# Fitting a minibinder to pantothenate synthetase

The target was a bacterial protein listed as pantothenate synthetase, possibly just one domain of it. Its site combined a helix carrying both greasy and charged side chains with a neighboring strand and loops.

Target sequence: MRMLLNIRIPHEPFNTLVRDGSVGDVISRILEAVKPEAVYFTEQNGGRGAVVIVDLNDPSQIPALAEPWFLMLNADCEFRVVMLPDDLKNAGLAQIGAKWK

The starting binder, 92 residues long: SGEVLEKDPDVTVRYDPESKRAIIVVNADGLSKEEVLRIFREAFDRVKREAPDVERIMAVGFNSNGGAAGASRAFKTKEEAMDAIRRDMFGE

A model of the two together, with the target as the first chain:
């Protein structure tokens, strides 16, 4: 199942990692562990953040996806289910709409 | 459990032989477009040389201004990967 992770990254330890030149190494370790489909670094509520697309098939996989962000960056991690256009197409939305007039 | 294939101030290259995935992270702060592209090209060549069984390469450009982009895709050729980097980082 495809999930969107909203990652909020506090200024520390990230500022320290930038100043000492180790931020790329830390990010690479996180990405190696999480194995995402895609990553976008972006603003999150006025701070540093990321949007991460992952595959999640069992709830027991959640620590493997979240703990690297928690432990290395003291980040917050929110999980959201997302749909591709085909997932929406296959949902039978017209039939649902007819039932709930 | 991955191996570090390259690590310097501007680039980290990691390879996980179990998943056959490689990760290239470039810190683009203070680098020109040409320098970034050269670093990525050299990193792809290193992955292909040192991990010839690689199945997937993720390339991420990062800067402290938050202008980073990455797509985890199976790049079959260096040319395809370099085109994606130009588009994602430089709007080409």
């Amino acid at each position: 199942m495809r999930m969107l992770l909203n990652i909020r990254i506090p200024h520390e330890p990230f500022n320290t990692l930038v100043r000492d030149g180790s931020v790329g190494d830390v990010i690479s370790r996180i990405l190696e562990a999480v194995k995402p489909e895609a990553v976008y670094f972006t603003e999150q509520n006025g701070g540093r953040g990321a949007v991460v697309i992952v595959d999640l098939n069992d709830p027991s996989q959640i620590p493997a996806l979240a703990e690297p962000w928690f432990l290395m960056l003291n980040a917050d991690c929110e999980f959201r289910v997302v749909m591709l256009p085909d997932d929406l197409k296959n949902a039978g939305l017209a039939q649902i709409g007819a039932k709930w007039k | 459990s991955g191996e570090v294939l390259e690590k310097d101030p501007d680039v980290t290259v990691r390879y996980d032989p179990e998943s056959k995935r490689a990760i290239i992270v470039v810190n683009a702060d203070g680098l020109s477009k040409e320098e970034v592209l050269r670093i990525f090209r050299e990193a792809f060549d290193r992955v292909k040389r040192e991990a010839p069984d690689v199945e997937r390469i993720m390339a991420v450009g990062f800067n402290s201004n938050g202008g980073a982009a990455g797509a985890s895709r199976a790049f079959k050729t260096k040319e395809e990967a370099m085109d994606a980097i130009r588009r994602d980082m430089f709007g080409e």

Nothing was measured in a lab: all structures were computed, and each effect was judged from the predicted interface. Every variant applied one or more swaps to the incumbent, the best binder up to that point.

## The sheet facing the target helix

The first variant was P9V+F62N+A71M. Binder F62, on the fourth strand, lay against target V23 and I27, while loop residues P9 and A71 had no stable contacts. The calculation strongly disfavored it and found no reliable binding pose. A small polar asparagine would cover that greasy patch poorly, though the other swaps may have contributed.

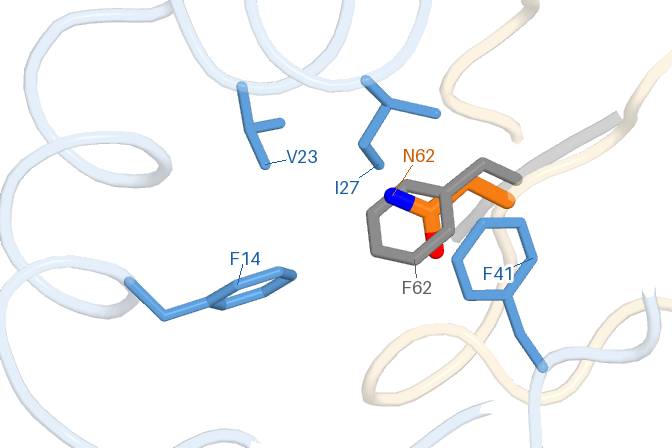
F62N near target F14, V23, I27 and F41, with the old side chain gray, the new one orange and the target blue. The close-ups each come from a single predicted structure, whose polar contacts are dashed; the text counts only contacts that most of the models share.

R21K changed a third-strand arginine that leaned on target K35 and hydrogen-bonded to the backbone of P36. It came out behind in the prediction, with its placement uncertain. Lysine kept the charge, so arginine's reach and broad hydrogen-bonding tip probably mattered.

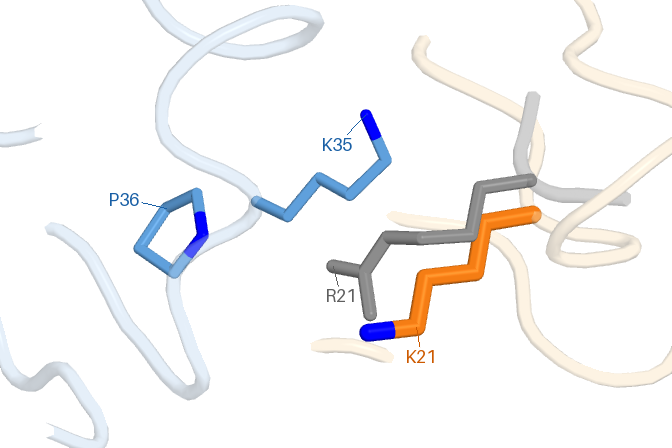
R21K beside target K35 and P36.

On the same strand, N27F replaced an asparagine that only grazed target V23. This swap was predicted to strengthen binding, and became the incumbent. The ring rested on target V18 and V23, plausibly burying greasy surface that asparagine had left open. Elsewhere, binder R14 gained a hydrogen bond to target S28, while binder S19 and I23 eased away from target K35 and S28, respectively.

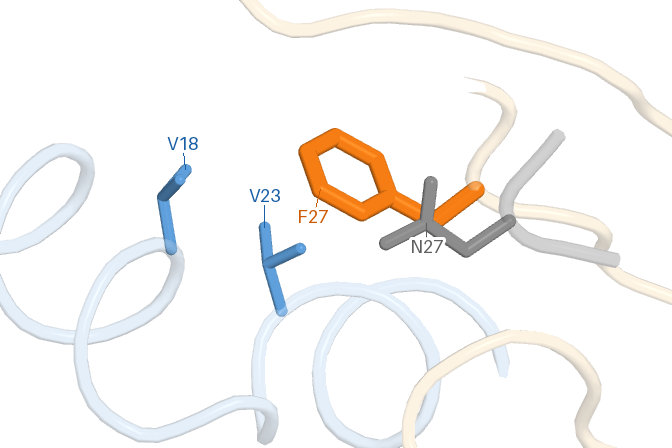
N27F with target V18 and V23.

D16E+V60A+F62P altered the binder's salt bridge to target K35, a valine touching target L31 and F41, and the ring now nestled among target F14, V23, G24, I27 and F41. Predicted affinity was far lower, and no convincing complex formed. Shrinking both hydrophobic residues likely hollowed out the interface, and proline also disrupts a strand's backbone hydrogen bonding.

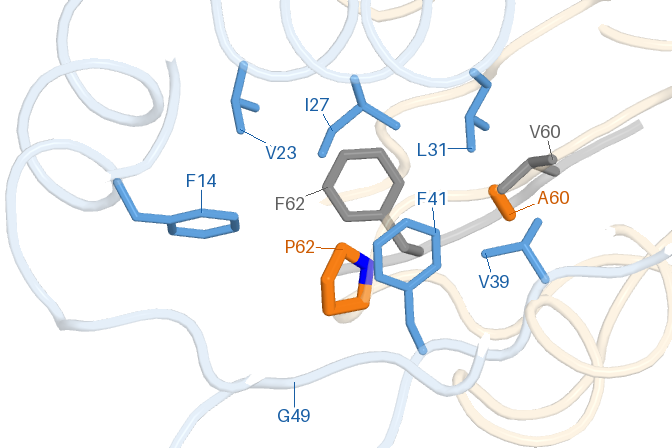
F62P and V60A laid onto the earlier design's pose, near target F14, V23, I27, L31 and F41.

Next came R14K+I23G+R56M. Binder R14, on the second strand, formed salt bridges with target D25 and E32 and lay along S28 and the like-charged R29. Binder I23 touched target L31 and E32, while R56 had no regular partner. The variant fell far behind in the prediction, without a dependable pose. Lysine may have struggled to span the two acids, and glycine both removed packing and tends to destabilize strands.

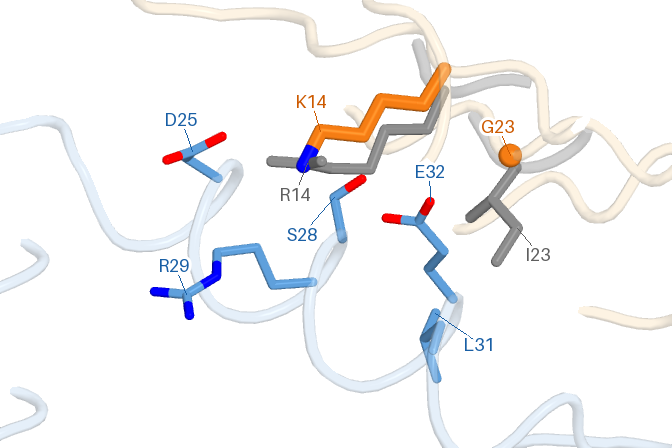
R14K and I23G facing target D25, S28, R29, L31 and E32.

## The loops and the edges of the sheet

G66M put a side chain on a binder loop glycine whose backbone hydrogen-bonded to that of target E43. Predicted affinity was essentially unchanged, so the incumbent stayed. Methionine reached target F14, F41, T42 and R48, but the backbone bond disappeared, perhaps cancelling the gain.

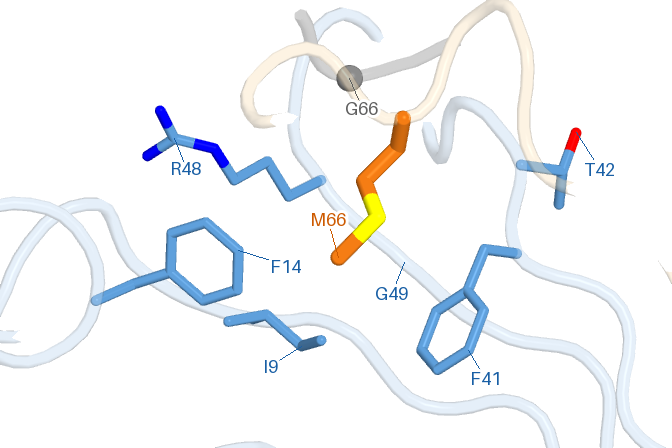
G66M among target F14, F41, T42 and R48.

R14Y+Y15F+S19A swapped the binder's bridging arginine, along with residues that merely brushed target E32 and K35. It was heavily disfavored by the calculation, which could not settle on a pose. The likeliest cause was that neutral tyrosine cannot form salt bridges.

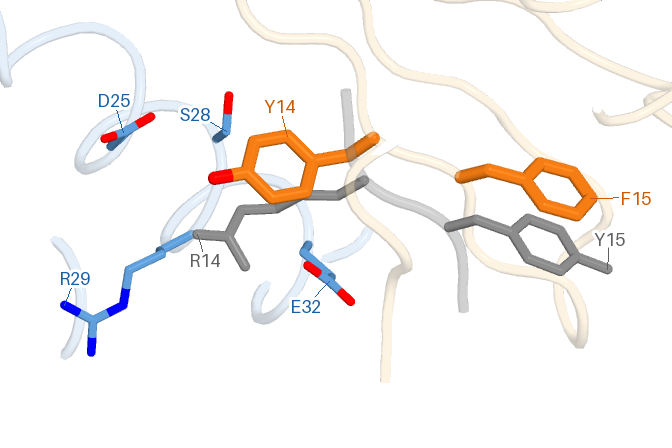
R14Y and Y15F near target D25, S28, R29 and E32.

A74L enlarged a binder loop residue with no lasting target contact. The prediction came out about level, and the swap was set aside. Leucine skimmed target P36 and E37, and binder M58 and R73 picked up target A38, apparently too peripheral a gain to matter.

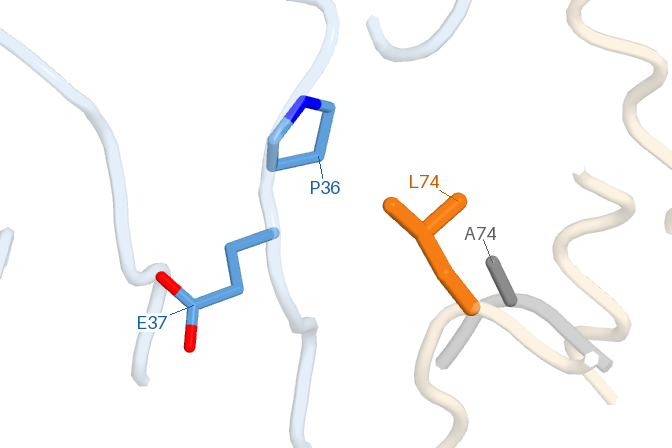
A74L beside target P36 and E37.

M58W changed a fourth-strand methionine resting on target P36. It was predicted to weaken binding. Tryptophan touched target E37 and A38 as well as P36, so lost contact was no explanation. The rigid ring may have fitted this edge less comfortably than a flexible chain.

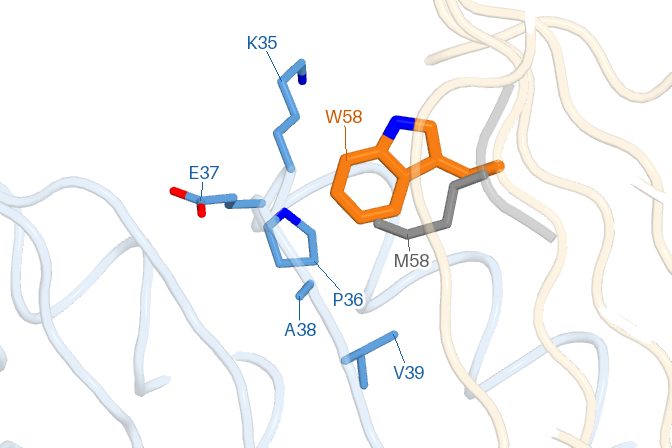
M58W against target P36, E37 and A38.

R14P+Y15H+S64N involved the same arginine, its neighbor near target E32, and a loop serine that touched target V18 and made a backbone hydrogen bond to R48. Predicted affinity dropped sharply, leaving no trustworthy pose. Proline removed the charge and probably distorted the strand, although the other swaps could share the blame.

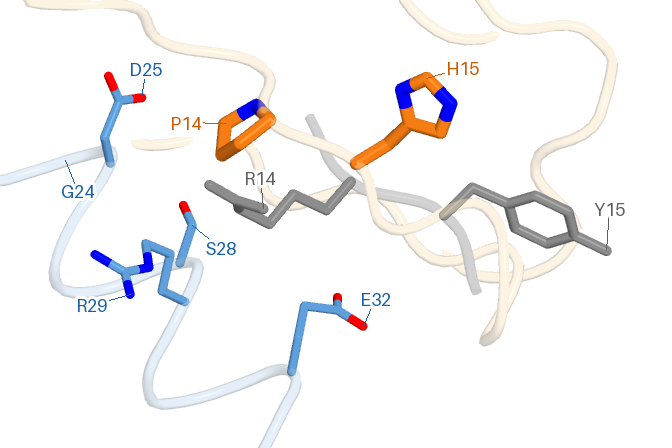
R14P and Y15H opposite target D25, S28, R29 and E32.

T12V+G66M+A74L combined both earlier loop swaps with a change to a second-strand threonine lying on target D25 and S28. It came out ahead in the prediction, and all three swaps were carried forward. V12 kept the same partners, M66 met target F14, F41 and R48, and L74 made no consistent contact. Binder P9 and S72 also reached target G21 and V39, respectively. Since each loop swap had been neutral alone, the strand-friendly valine may have helped, but it was never tested separately.

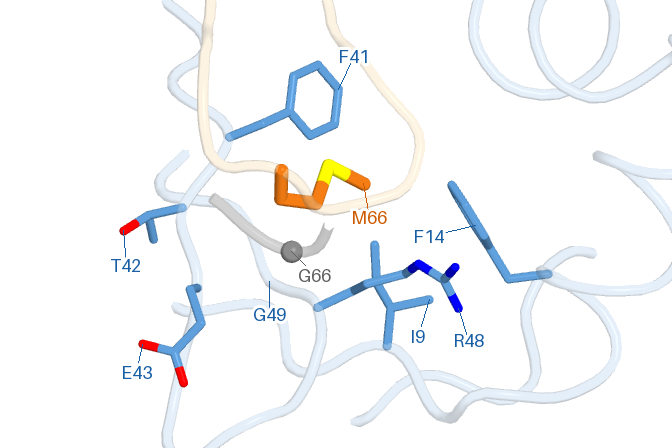
G66M near target F14, F41, T42, E43 and R48.

## The hydrophobic center and its polar rim

I23T+V25T+M66L changed binder residues covering target L31 and E32 (I23), G24, I27 and S28 (V25), and F14, F41 and R48 (M66). The calculation disfavored it by a wide margin. T23 kept only L31, T25 kept only S28, and L66 lost its hold on the target. Hydroxyl groups presumably suited the greasy center badly, and branched leucine may have lacked methionine's reach.

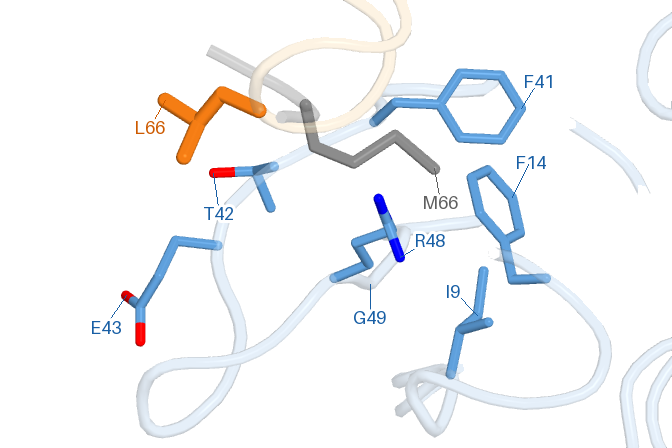
M66L near target F14, F41 and R48.

In V12I+Y15F+G61R, the binder's valine had sat on target D25 and S28, while the tyrosine and glycine lightly touched target E32 and F41, respectively. Predicted binding was much weaker. I12 shifted to target G24 and D25, F15 still grazed E32, and R61 found no partner. Several neighboring contacts also loosened, suggesting that added bulk had displaced the sheet.

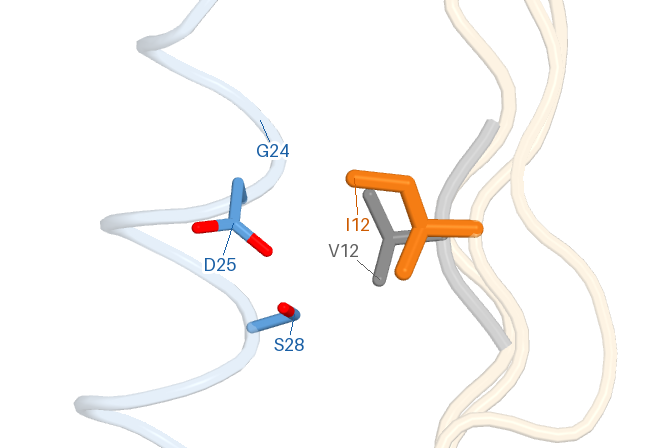
V12I against target G24, D25 and S28.

K7I+F27S+F62Y altered the binder's first-strand salt bridge to target D25 and the rings that together covered target F14, V18, V23, I27 and F41. It finished well behind in the prediction. I7 hardly reached D25, S27 had no stable contact, and Y62 retained only F14. Binder S64 also lost its bond to target R48. Making the rings' patch more polar while deleting a charge pair probably hurt on both fronts.

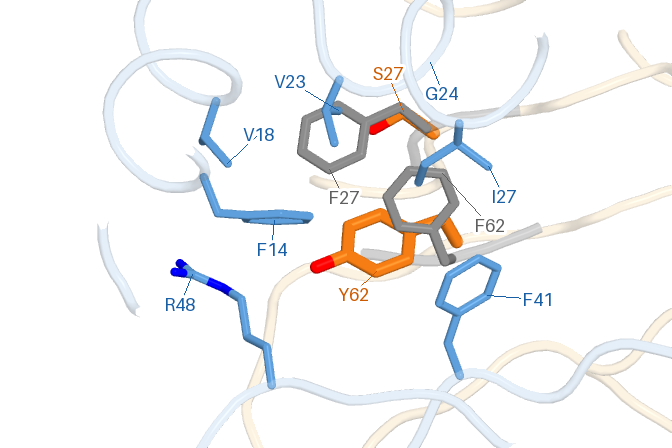
F62Y and F27S near target F14, V18, V23, I27 and F41.

K7A+R14F+G61I replaced both binder residues paired with target D25, plus the glycine close to target F41. Computed affinity was far lower, with no credible docking arrangement. Leaving the helix's acids without these positive partners was a plausible cause, though bulk at position 61 may also have interfered.

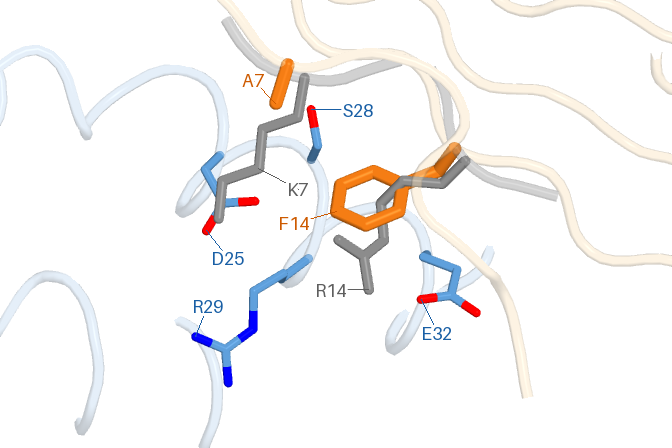
R14F and K7A facing target D25, S28, R29 and E32.

## Outlying positions and the interface margins

E3K+N63T+A81M changed a first-strand glutamate that grazed target E32, plus a loop residue and a helix residue with no persistent target contacts. The calculation favored it, making it the new incumbent. K3 still only grazed E32, and T63 and M81 stayed unengaged, so contacts did not explain the gain. Reversing a negative charge near the acid, or steadying the binder's fold, might have helped.

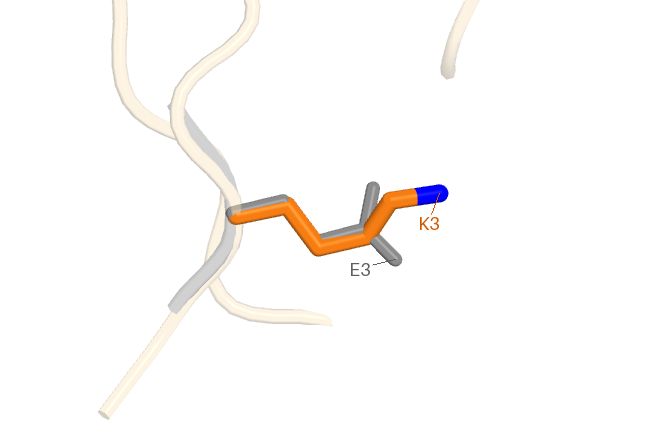
E3K, with no target residue close enough to be drawn.

R14E+M66R+A69G changed the binder's bridge to target D25 and E32, the methionine on target F14, F41, T42 and R48, and a loop alanine on target F41. It was predicted to weaken binding severely, and yielded no reliable pose. Repulsion was a likely factor, since glutamate would face acids and the new arginine would approach target R48.

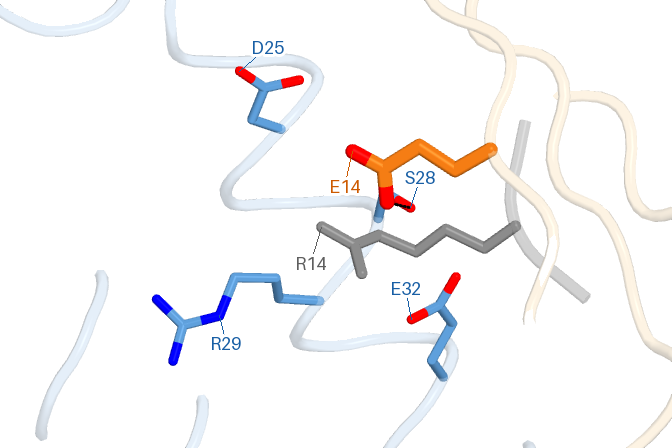
R14E opposite target D25, S28, R29 and E32.

A71N replaced a binder loop alanine resting on target Y40. The prediction showed no real difference, and the swap was not kept. Asparagine lay on the same ring, suggesting this margin tolerated a small polar group.

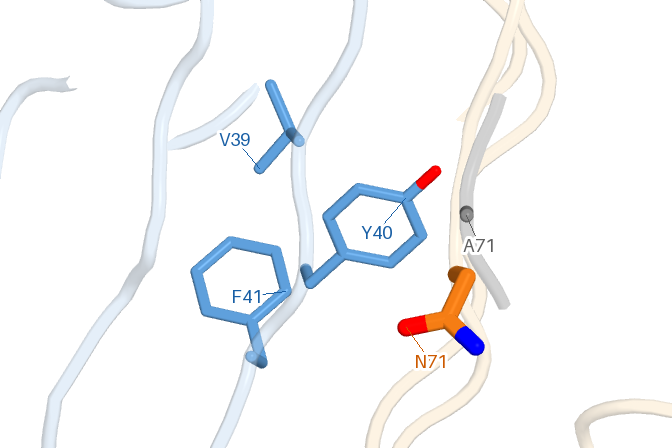
A71N beside target V39, Y40 and F41.

## The interface as a whole

The best design carried E3K+T12V+N27F+N63T+G66M+A74L+A81M. It came out far ahead of the start in the prediction, with a confidently modelled interface.

Its sequence: SGKVLEKDPDVVVRYDPESKRAIIVVFADGLSKEEVLRIFREAFDRVKREAPDVERIMAVGFTSNMGAAGASRLFKTKEEMMDAIRRDMFGE

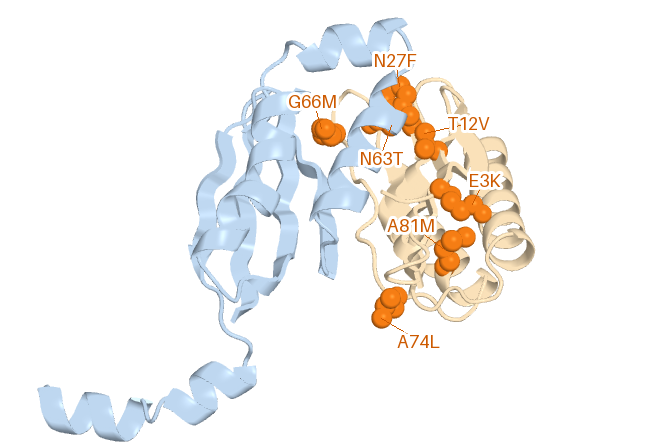
The final complex, with the target pale blue, the binder pale orange and side chains that differ from the start as orange spheres.

The predictions favored hydrophobic cover for target V18, V23, I27, L31 and F41, supplied by binder F27, F62, I23, V25 and V60. Of these, phenylalanine at 27 had the clearest support from a lone swap. Methionine at binder position 66 extended the cover to target F14, though it brought no predicted gain alone.

Around that center, the calculation favored complementary charges: binder K7 and R14 for target D25, R14 also for E32, and binder D16 for target K35. Every variant replacing R14 fell far behind, although each included other swaps. At binder position 21, arginine was preferred to lysine for meeting the backbone of target P36.

The predictions argued against tryptophan at binder position 58 and, from combined swaps only, against polar or smaller residues in the greasy center, proline or glycine substitutions in the contacting strands, and bulk at 61. Extra contacts alone did not guarantee higher predicted affinity.